Notes on a Minibinder for an ADP-Ribosyltransferase-Like Protein

The target is an NAD+--asparagine ADP-ribosyltransferase-like protein from Bacilli.

Target sequence: MATSTKNRGSGSVDNSRIDRSKLHSTYEERLAQTPVNNGKWTGERGESTFIHENDKVNEILIEVKKDGIDYSNAIPDFSPVSKGKVEIEGMSTDRNRNFKKADELLAEEWGVTTKEVKKFRKQNKLTWHELNDMRSMELVPSIINSKFGHLGGVSEVGKAEKKLLEGEFDG

Starting minibinder sequence: MTLEELIQSFKQAYELQMDQLEDIKTDLKAAKEDPGPEVIAQVRRTFQKFEQDAKDFVNELKDDVNEFLEDLEE

Here is the predicted structure of the unmutated complex.
Amino acid sequence: MATSTKNRGSGSVDNSRIDRSKLHSTYEERLAQTPVNNGKWTGERGESTFIHENDKVNEILIEVKKDGIDYSNAIPDFSPVSKGKVEIEGMSTDRNRNFKKADELLAEEWGVTTKEVKKFRKQNKLTWHELNDMRSMELVPSIINSKFGHLGGVSEVGKAEKKLLEGEFDG
Amino acid sequence: MTLEELIQSFKQAYELQMDQLEDIKTDLKAAKEDPGPEVIAQVRRTFQKFEQDAKDFVNELKDDVNEFLEDLEE
Repeated sequence: MATSTKNRGSGSVDNSRIDRSKLHSTYEERLAQTPVNNGKWTGERGESTFIHENDKVNEILIEVKKDGIDYSNAIPDFSPVSKGKVEIEGMSTDRNRNFKKADELLAEEWGVTTKEVKKFRKQNKLTWHELNDMRSMELVPSIINSKFGHLGGVSEVGKAEKKLLEGEFDG
Repeated sequence: MTLEELIQSFKQAYELQMDQLEDIKTDLKAAKEDPGPEVIAQVRRTFQKFEQDAKDFVNELKDDVNEFLEDLEE
């Protein structure tokens, strides 16, 4: 991509310029977002399983035969509780837009309407989680996404955008 | 989406937000009893997550209400 960027004075960049082949967060930044209370790590923080003390969380995890959520590289693995996974194009920091793209793709995969996907999410207390590859989205229980602190795909996109803006001030 | 389904979605989002506020309250009490830089930072991060989830809720609620009203107009 060699086109001019728009909205130069506002801190906005062309989403197509984002390098989605690598993490833009550091290990320290991700680790700082991981849980420090309301549960226990089975080993090193960010590199082991976090076992939460909340009963509702543990009811969900019992159903999938897990004691907690595994973290590796300070990134949580929500795949055991995922109800669906899609890859969207152009993941941005606008989570509402990301959710709409994910609903459309999941609706196509399931052979239903986007309204039916939204209904399913609401009835089952699920939310979309943007993964750190800045492409994948997993449909996971809202309480799991809330209780297991992390930096996800939106944070990666935001950091990538910041790097592009800083490179453009090469005066 | 039916009216009943829309109202149920309000209740579920409200329940999540109330649960997050209980976590923040618990974290604030812990920080007061044994302050430290990591515990204080965790309170800030938990509150930032609550803010983001609240924004997500408002945005989806607005879309859901608009879609419901559009369906009534048909």

Everything below, structures and outcomes alike, is computed: a structure prediction model's view of the interface decides each result, and no assay has tested any of it.

The first candidate changes the starting design, which serves as the first incumbent, by K49R + E60Q. Both positions lie in the binder's second helix. Lys49 rests against the target's Asn145, with the target's like-charged Arg95 close by, while Glu60 forms a salt bridge with the target's Arg121 and sits uncomfortably near its Asp103. The K49R + E60Q variant should bind the target less tightly than the incumbent, according to the model. Arg49 now hydrogen-bonds to the target's Gln33 and touches Gly149, and Gln60 rests against Phe99. A likely reason is that neutral glutamine cannot replace the charge pairing with Arg121, though the two edits are not separated. The starting design stays the incumbent.

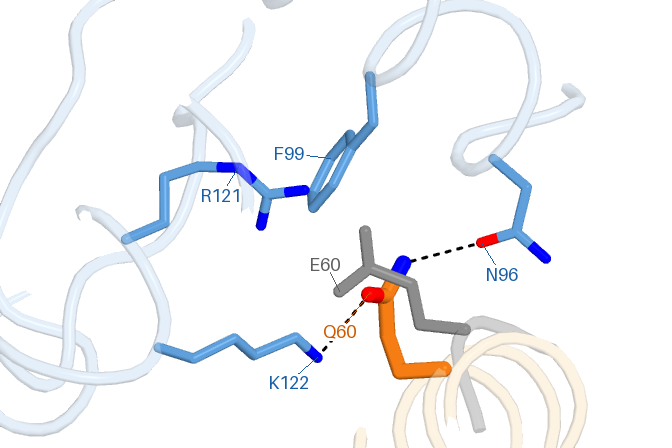
Close-up of E60Q, with the old side chain in gray, the new one in orange and the target's Asn96, Phe99, Arg121 and Lys122 in blue. Here and below, any dashes link polar atoms that lie close in one sampled model; the description keeps to bonds found in a majority of the models.

The next candidate carries D23W + D27N, both in the binder's first helix. Asp23 forms a salt bridge with the target's Lys147, and Asp27 hydrogen-bonds to the target's Asn37 and Asn38. Regarding the target, the D23W + D27N variant is predicted to be about as good a binder as the incumbent. Trp23 lies against the target's Asn38, His52 and Lys147, and Asn27 keeps its hydrogen bond to Asn38. The binder's Asp19, however, loses its own salt bridge with Lys147. Perhaps the broad contact of tryptophan makes up for the lost charge pairing. With no clear gain, the edits are not carried forward.

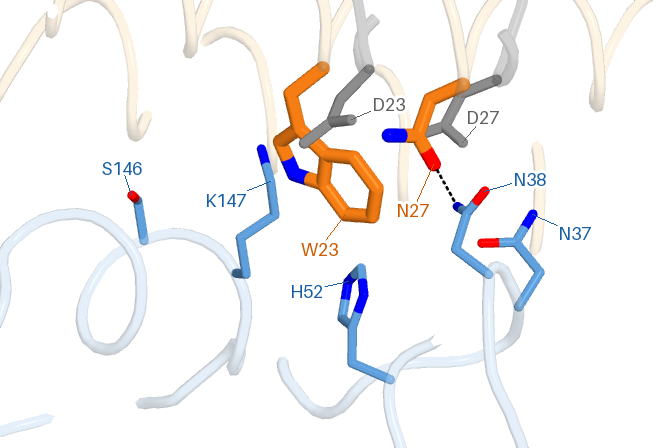
Close-up of D23W + D27N, with the target's Asn37, Asn38, His52, Ser146 and Lys147.

Now consider D64T + E67Q, near the end of the second helix. Asp64 forms salt bridges with the target's Lys118 and Lys122, and Glu67 forms another with Lys118. The D64T + E67Q variant of the binder loses affinity in the prediction. Thr64 makes only slight contact with Lys122, and Gln67 rests against the target's Lys115. The probable cause is the loss of two negative charges facing a group of lysines. The incumbent is unchanged.

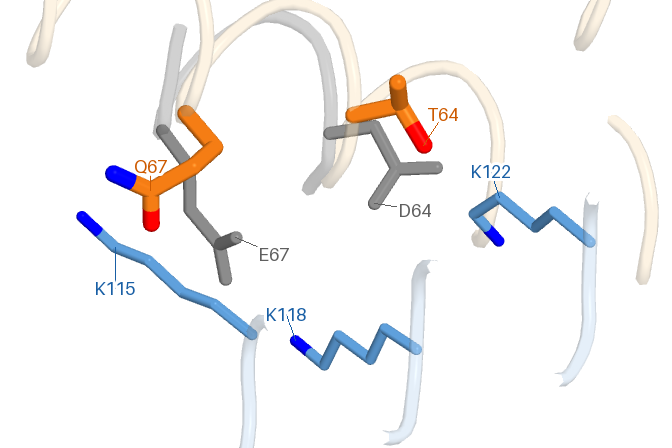
Close-up of D64T + E67Q, with the target's Lys115, Lys118 and Lys122.

The following candidate pairs D23A with D63R. Asp23 is the partner of the target's Lys147 described above. Asp63, in the second helix, hydrogen-bonds to the target's Asn96 and forms a salt bridge with its Lys100. The D23A + D63R variant should bind the target far less tightly than the incumbent, by the model's estimate. The model cannot place this complex with confidence, so there are no reliable new contacts to read. One plausible factor is that Arg63 would bring positive charge toward Lys100, where the incumbent has negative charge. Neither edit is kept.

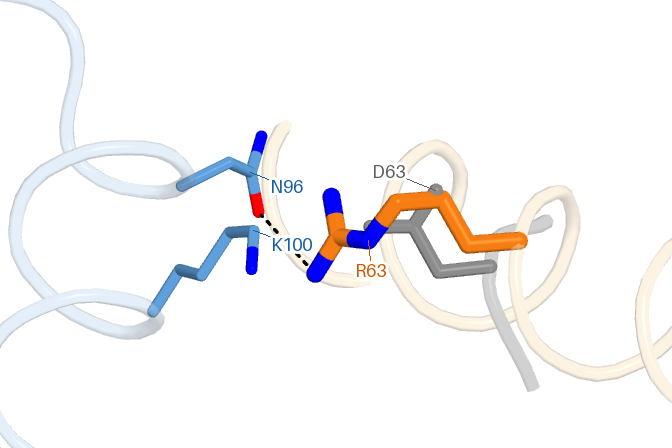
Close-up of D63R, with the target's Asn96 and Lys100.

Next comes R45L + E67K, both in the second helix. The binder's Arg45 touches the target's Ala32 and Gln33 and hydrogen-bonds to the backbone of Ala32, although the target's own Arg45 is close enough to repel it. Glu67 pairs with the target's Lys118. Regarding the target, the R45L + E67K variant is predicted to be a worse binder than the incumbent. Leu45 still lies against Gln33, but Lys67 finds no steady partner. Leucine's side chain cannot hydrogen-bond and lysine cannot form a salt bridge with Lys118, so either edit may contribute. The incumbent stands.

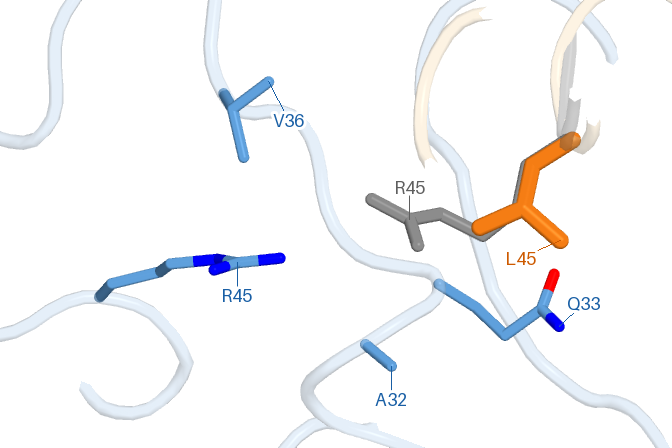
Close-up of R45L, with the target's Ala32, Gln33, Val36 and Arg45.

A related candidate, R45Y + E67Q, changes the same two positions, with the same starting contacts. The R45Y + E67Q variant of the binder roughly keeps its affinity, as modelled. Tyr45 lies against the target's Gln33 and Gly149, and its side chain hydrogen-bonds to the backbone of His150. Gln67 has no steady contact, and the binder's Asp63 loses its hydrogen bond to Asn96. Tyrosine offers both an aromatic ring and a polar group, which may be why it stands in for arginine here. A tie does not displace the incumbent, so Arg45 and Glu67 remain.

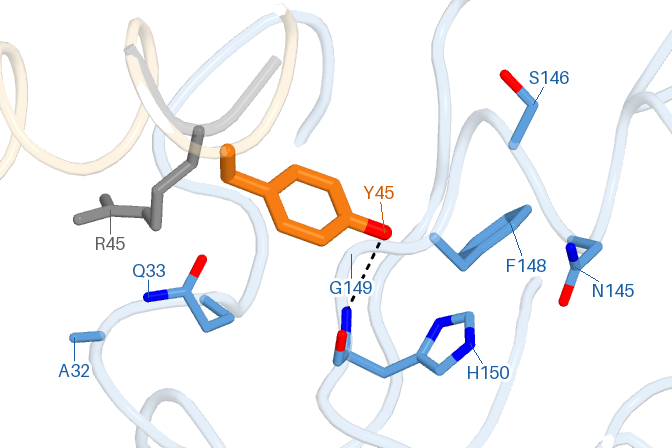
Close-up of R45Y, with the target's Ala32, Gln33, Asn145, Ser146, Phe148, Gly149 and His150.

E5A + E60D comes next. Glu5, early in the first helix, lies against the target's Lys119 and forms a salt bridge with it. Glu60 pairs with Arg121, as before. The E5A + E60D variant should bind the target less tightly than the incumbent, again as a prediction. Ala5 has no steady contact, while Asp60 forms a salt bridge with Lys122 instead of Arg121. The binder's Asp63 also loses its contacts with Asn96 and Lys100. Alanine's small, uncharged side chain cannot replace the pairing with Lys119, which probably costs something. Neither edit is adopted.

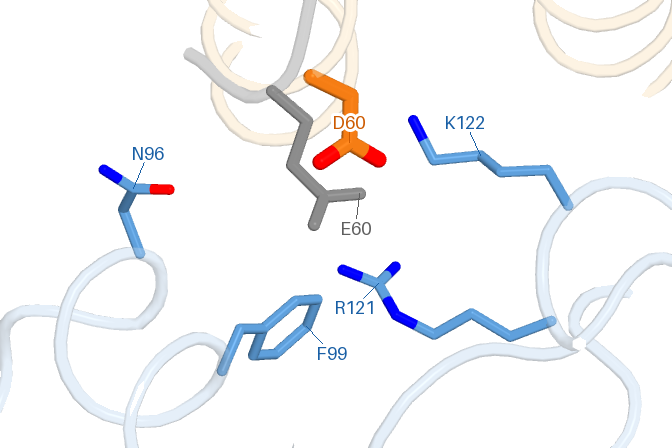
Close-up of E60D, with the target's Asn96, Phe99, Arg121 and Lys122.

In D23P + E60R, the acid facing Lys147 becomes proline and the acid facing Arg121 becomes arginine. Regarding the target, the D23P + E60R variant is predicted to be a far worse binder than the incumbent. The complex again has no confidently modelled arrangement, so contacts cannot explain the drop. Proline is known to disrupt helices, and position 23 lies within one, so that is a reasonable suspicion, but the arginine may matter too. The incumbent is retained.

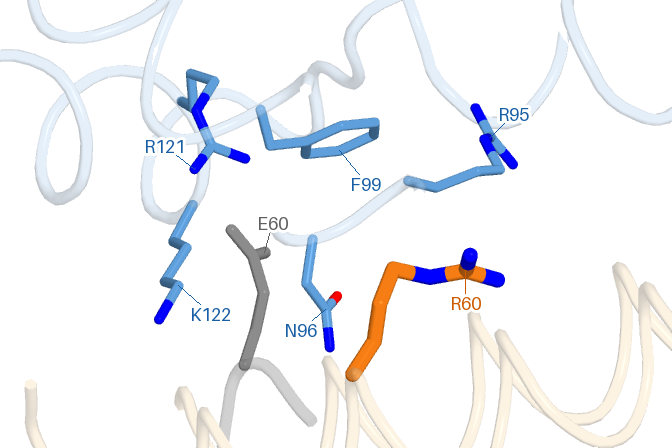
Close-up of E60R, with the target's Arg95, Asn96, Phe99, Arg121 and Lys122.

The next candidate is L16K + D53A. Leu16, in the first helix, lies against the target's Ser142, whereas Asp53, in the second, has no steady target contact. The L16K + D53A variant of the binder loses affinity, the model suggests. Lys16 has only a faint contact with Ser142, and Ala53 has none. Elsewhere, the binder's Ser9 gains a hydrogen bond to Lys122 and its Gln52 loses contact with Arg95. The likeliest reading is that a charged lysine does not replace leucine's nonpolar packing. The edits are dropped.

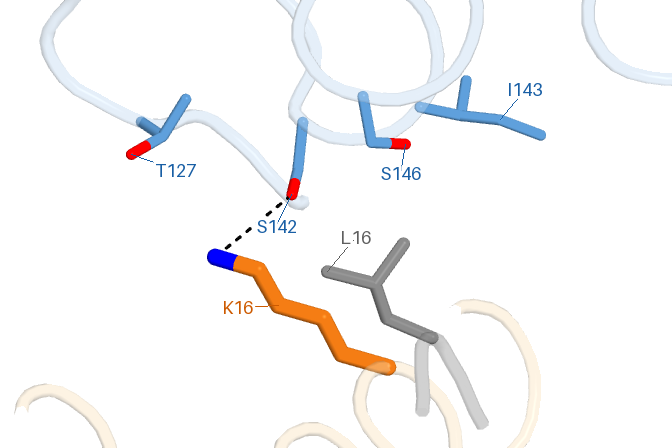
Close-up of L16K, with the target's Thr127, Ser142, Ile143 and Ser146.

Q20R + T26L returns to the first helix. Gln20 hydrogen-bonds to the target's Ser146, and Thr26 makes slight contact with Asn38. The Q20R + T26L variant should bind the target less tightly than the incumbent, in the model's view. Arg20 still touches Ser146 but without the hydrogen bond, and Leu26 has no steady contact. Losing that polar link may account for part of the decline. The incumbent does not change.

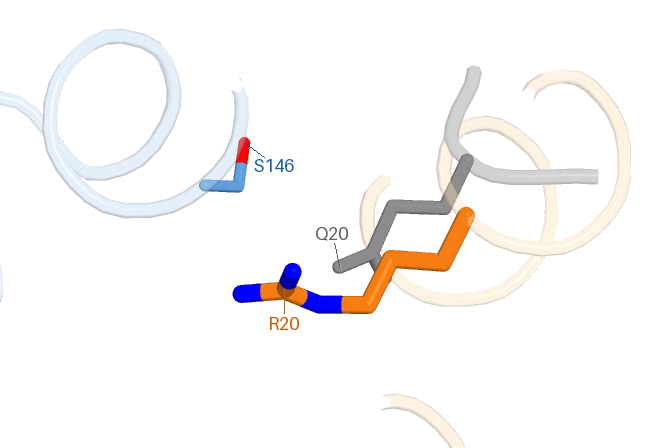
Close-up of Q20R, with the target's Ser146.

N59Q + D63Y alters two neighbors on the second helix. Asn59 lies against the target's Asn96; Asp63 hydrogen-bonds to that same residue and pairs with Lys100. Regarding the target, the N59Q + D63Y variant is predicted to be a worse binder than the incumbent. Gln59 and Tyr63 both rest against Asn96, but the salt bridge with Lys100 is gone, as is the one between the binder's Asp19 and the target's Lys147. Tyrosine lacks the negative charge that Lys100 favors, a probable reason for the loss. Asn59 and Asp63 stay.

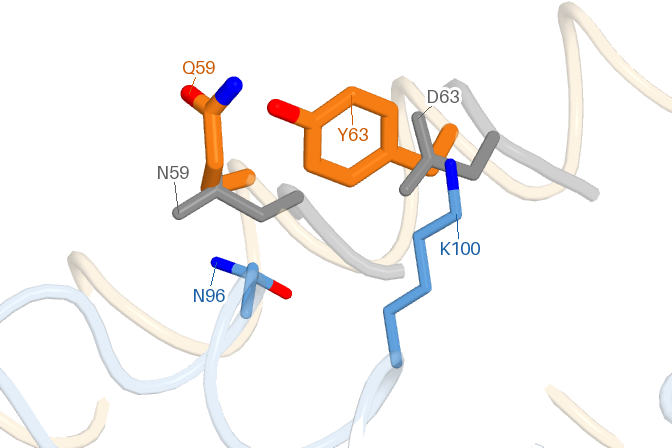
Close-up of N59Q + D63Y, with the target's Asn96 and Lys100.

The candidate E15W + T26Q also works on the first helix. Glu15 only grazes the target's Lys125, and Thr26 only grazes Asn38. The E15W + T26Q variant of the binder gains affinity, by prediction. Trp15 lies against the target's Lys56, Lys125 and Ile143, while Gln26 has no steady contact. The binder's Ser9 also gains a hydrogen bond to Lys122. Tryptophan's large aromatic surface probably helps, since it reaches three target residues where glutamate barely met one. Both edits are carried forward, and this variant becomes the incumbent.

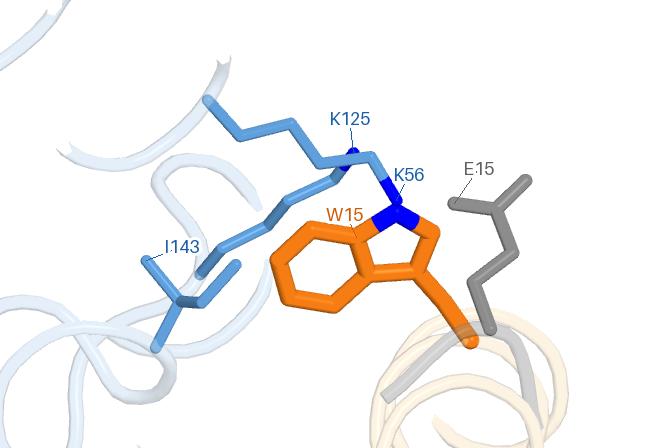
Close-up of E15W, with the target's Lys56, Lys125 and Ile143.

Against this new incumbent, E5K + D64K replaces two acids with lysines. Glu5 pairs with the target's Lys119, and Asp64 with Lys118 and Lys122. The E5K + D64K variant should bind the target far less tightly than the incumbent, according to the prediction. Lys5 has no steady contact, Lys64 makes only slight contact with Lys122, and the binder's Gln12 loses its contact with Lys125. Like charges repel, a likely reason that lysines fare poorly opposite lysines. The incumbent with Trp15 and Gln26 stays.

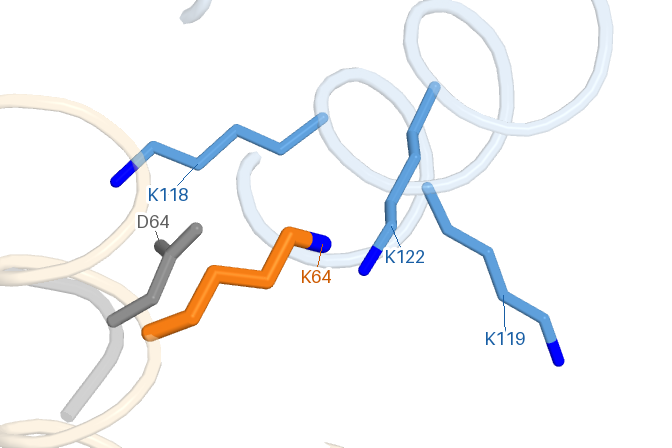
Close-up of D64K, with the target's Lys118, Lys119 and Lys122.

Q12E + Q20K also builds on that incumbent. Gln12 rests against the target's Lys125, and Gln20 hydrogen-bonds to Ser146. Regarding the target, the Q12E + Q20K variant is predicted to be a far worse binder than the incumbent. Glu12 does form a salt bridge with Lys125, and Lys20 touches Ser146, but the whole binder shifts. Contacts between Glu5 and Lys119, and between Trp15 and Lys125, disappear. The new salt bridge evidently does not offset the wider change, and the contacts do not show which edit causes the shift. Neither is kept.

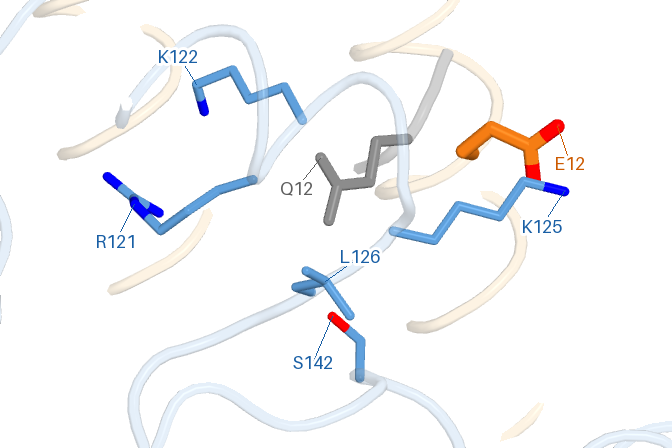
Close-up of Q12E, with the target's Arg121, Lys122, Lys125, Leu126 and Ser142.

The last candidate is Q12N + D56V. Gln12 again starts against Lys125, and Asp56, in the second helix, forms a salt bridge with the target's Arg95. The Q12N + D56V variant of the binder gains a large amount of affinity, as computed. Asn12 keeps contact with Lys125, and its side chain hydrogen-bonds to the backbone of the target's Lys122 and Gln123. Val56 lies against Arg95 and Phe99, and its backbone hydrogen-bonds to Asn96. The gain comes despite the loss of Ser9's hydrogen bond to Lys122 and Glu67's salt bridge with Lys118. Valine's nonpolar side chain plausibly suits Phe99 better than a charged aspartate does, but the edits came together and their shares are unknown. Both are carried forward.

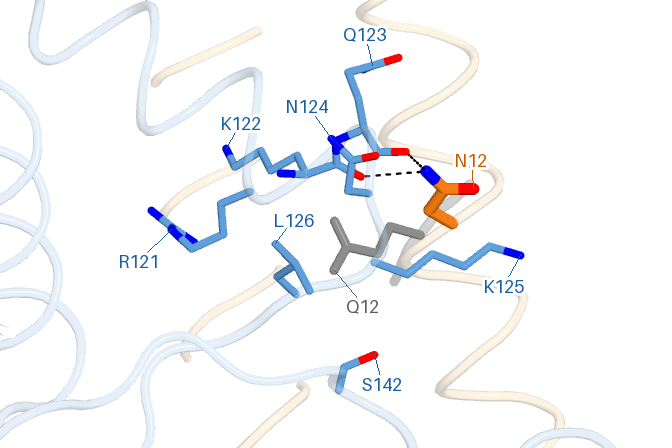
Close-up of Q12N, with the target's Arg121, Lys122, Gln123, Asn124, Lys125, Leu126 and Ser142.

This last variant is the overall best, combining Q12N, E15W, T26Q and D56V, and it is predicted to bind far better than the starting design.

Final minibinder sequence: MTLEELIQSFKNAYWLQMDQLEDIKQDLKAAKEDPGPEVIAQVRRTFQKFEQDAKVFVNELKDDVNEFLEDLEE

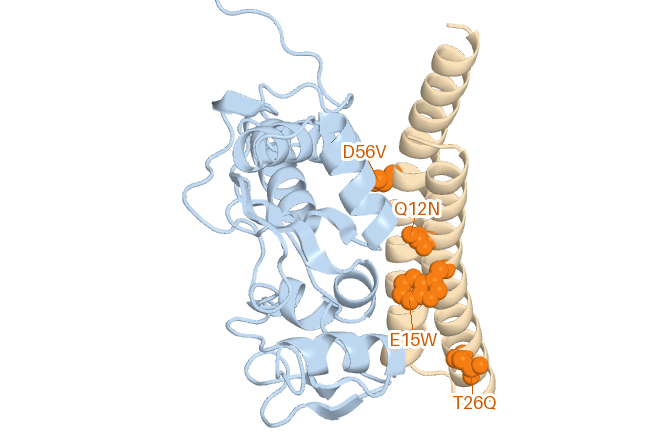
The whole final complex, with the target in pale blue, the binder in pale orange and the side chains that differ from the start as orange spheres.

What does this target want from a binder? The predictions favor acids opposite its many lysines and arginines. Binder positions 5, 60, 63 and 64 carry this role, and every replacement tried there accompanied a loss, largest when a positive charge was among the edits. Even the shorter acid at 60 came with a decline, though Glu5 was lost in the same variant. Position 67 is less strict: E67Q appeared once in a weaker variant and once in a near tie. Position 23 is also acidic in the best design, yet tryptophan was tolerated there, while the variants with alanine and proline fell sharply alongside other edits.

Charge is not the whole answer. Position 15 favors a large aromatic residue, and position 16 a nonpolar one. Position 56 appears to accept a small nonpolar side chain beside Phe99. Position 12 seems to suit asparagine, which reaches the target's backbone, whereas glutamate there came with a shifted pose. Position 20 favors neutral glutamine near Ser146, since both positively charged replacements accompanied losses. Position 45 accepts arginine or tyrosine, both able to hydrogen-bond, more readily than leucine.

The main things to avoid are positive charges facing the target's lysines and arginines, and proline within the helices. Because the edits were tried in pairs, each of these lessons is an expectation to test one change at a time.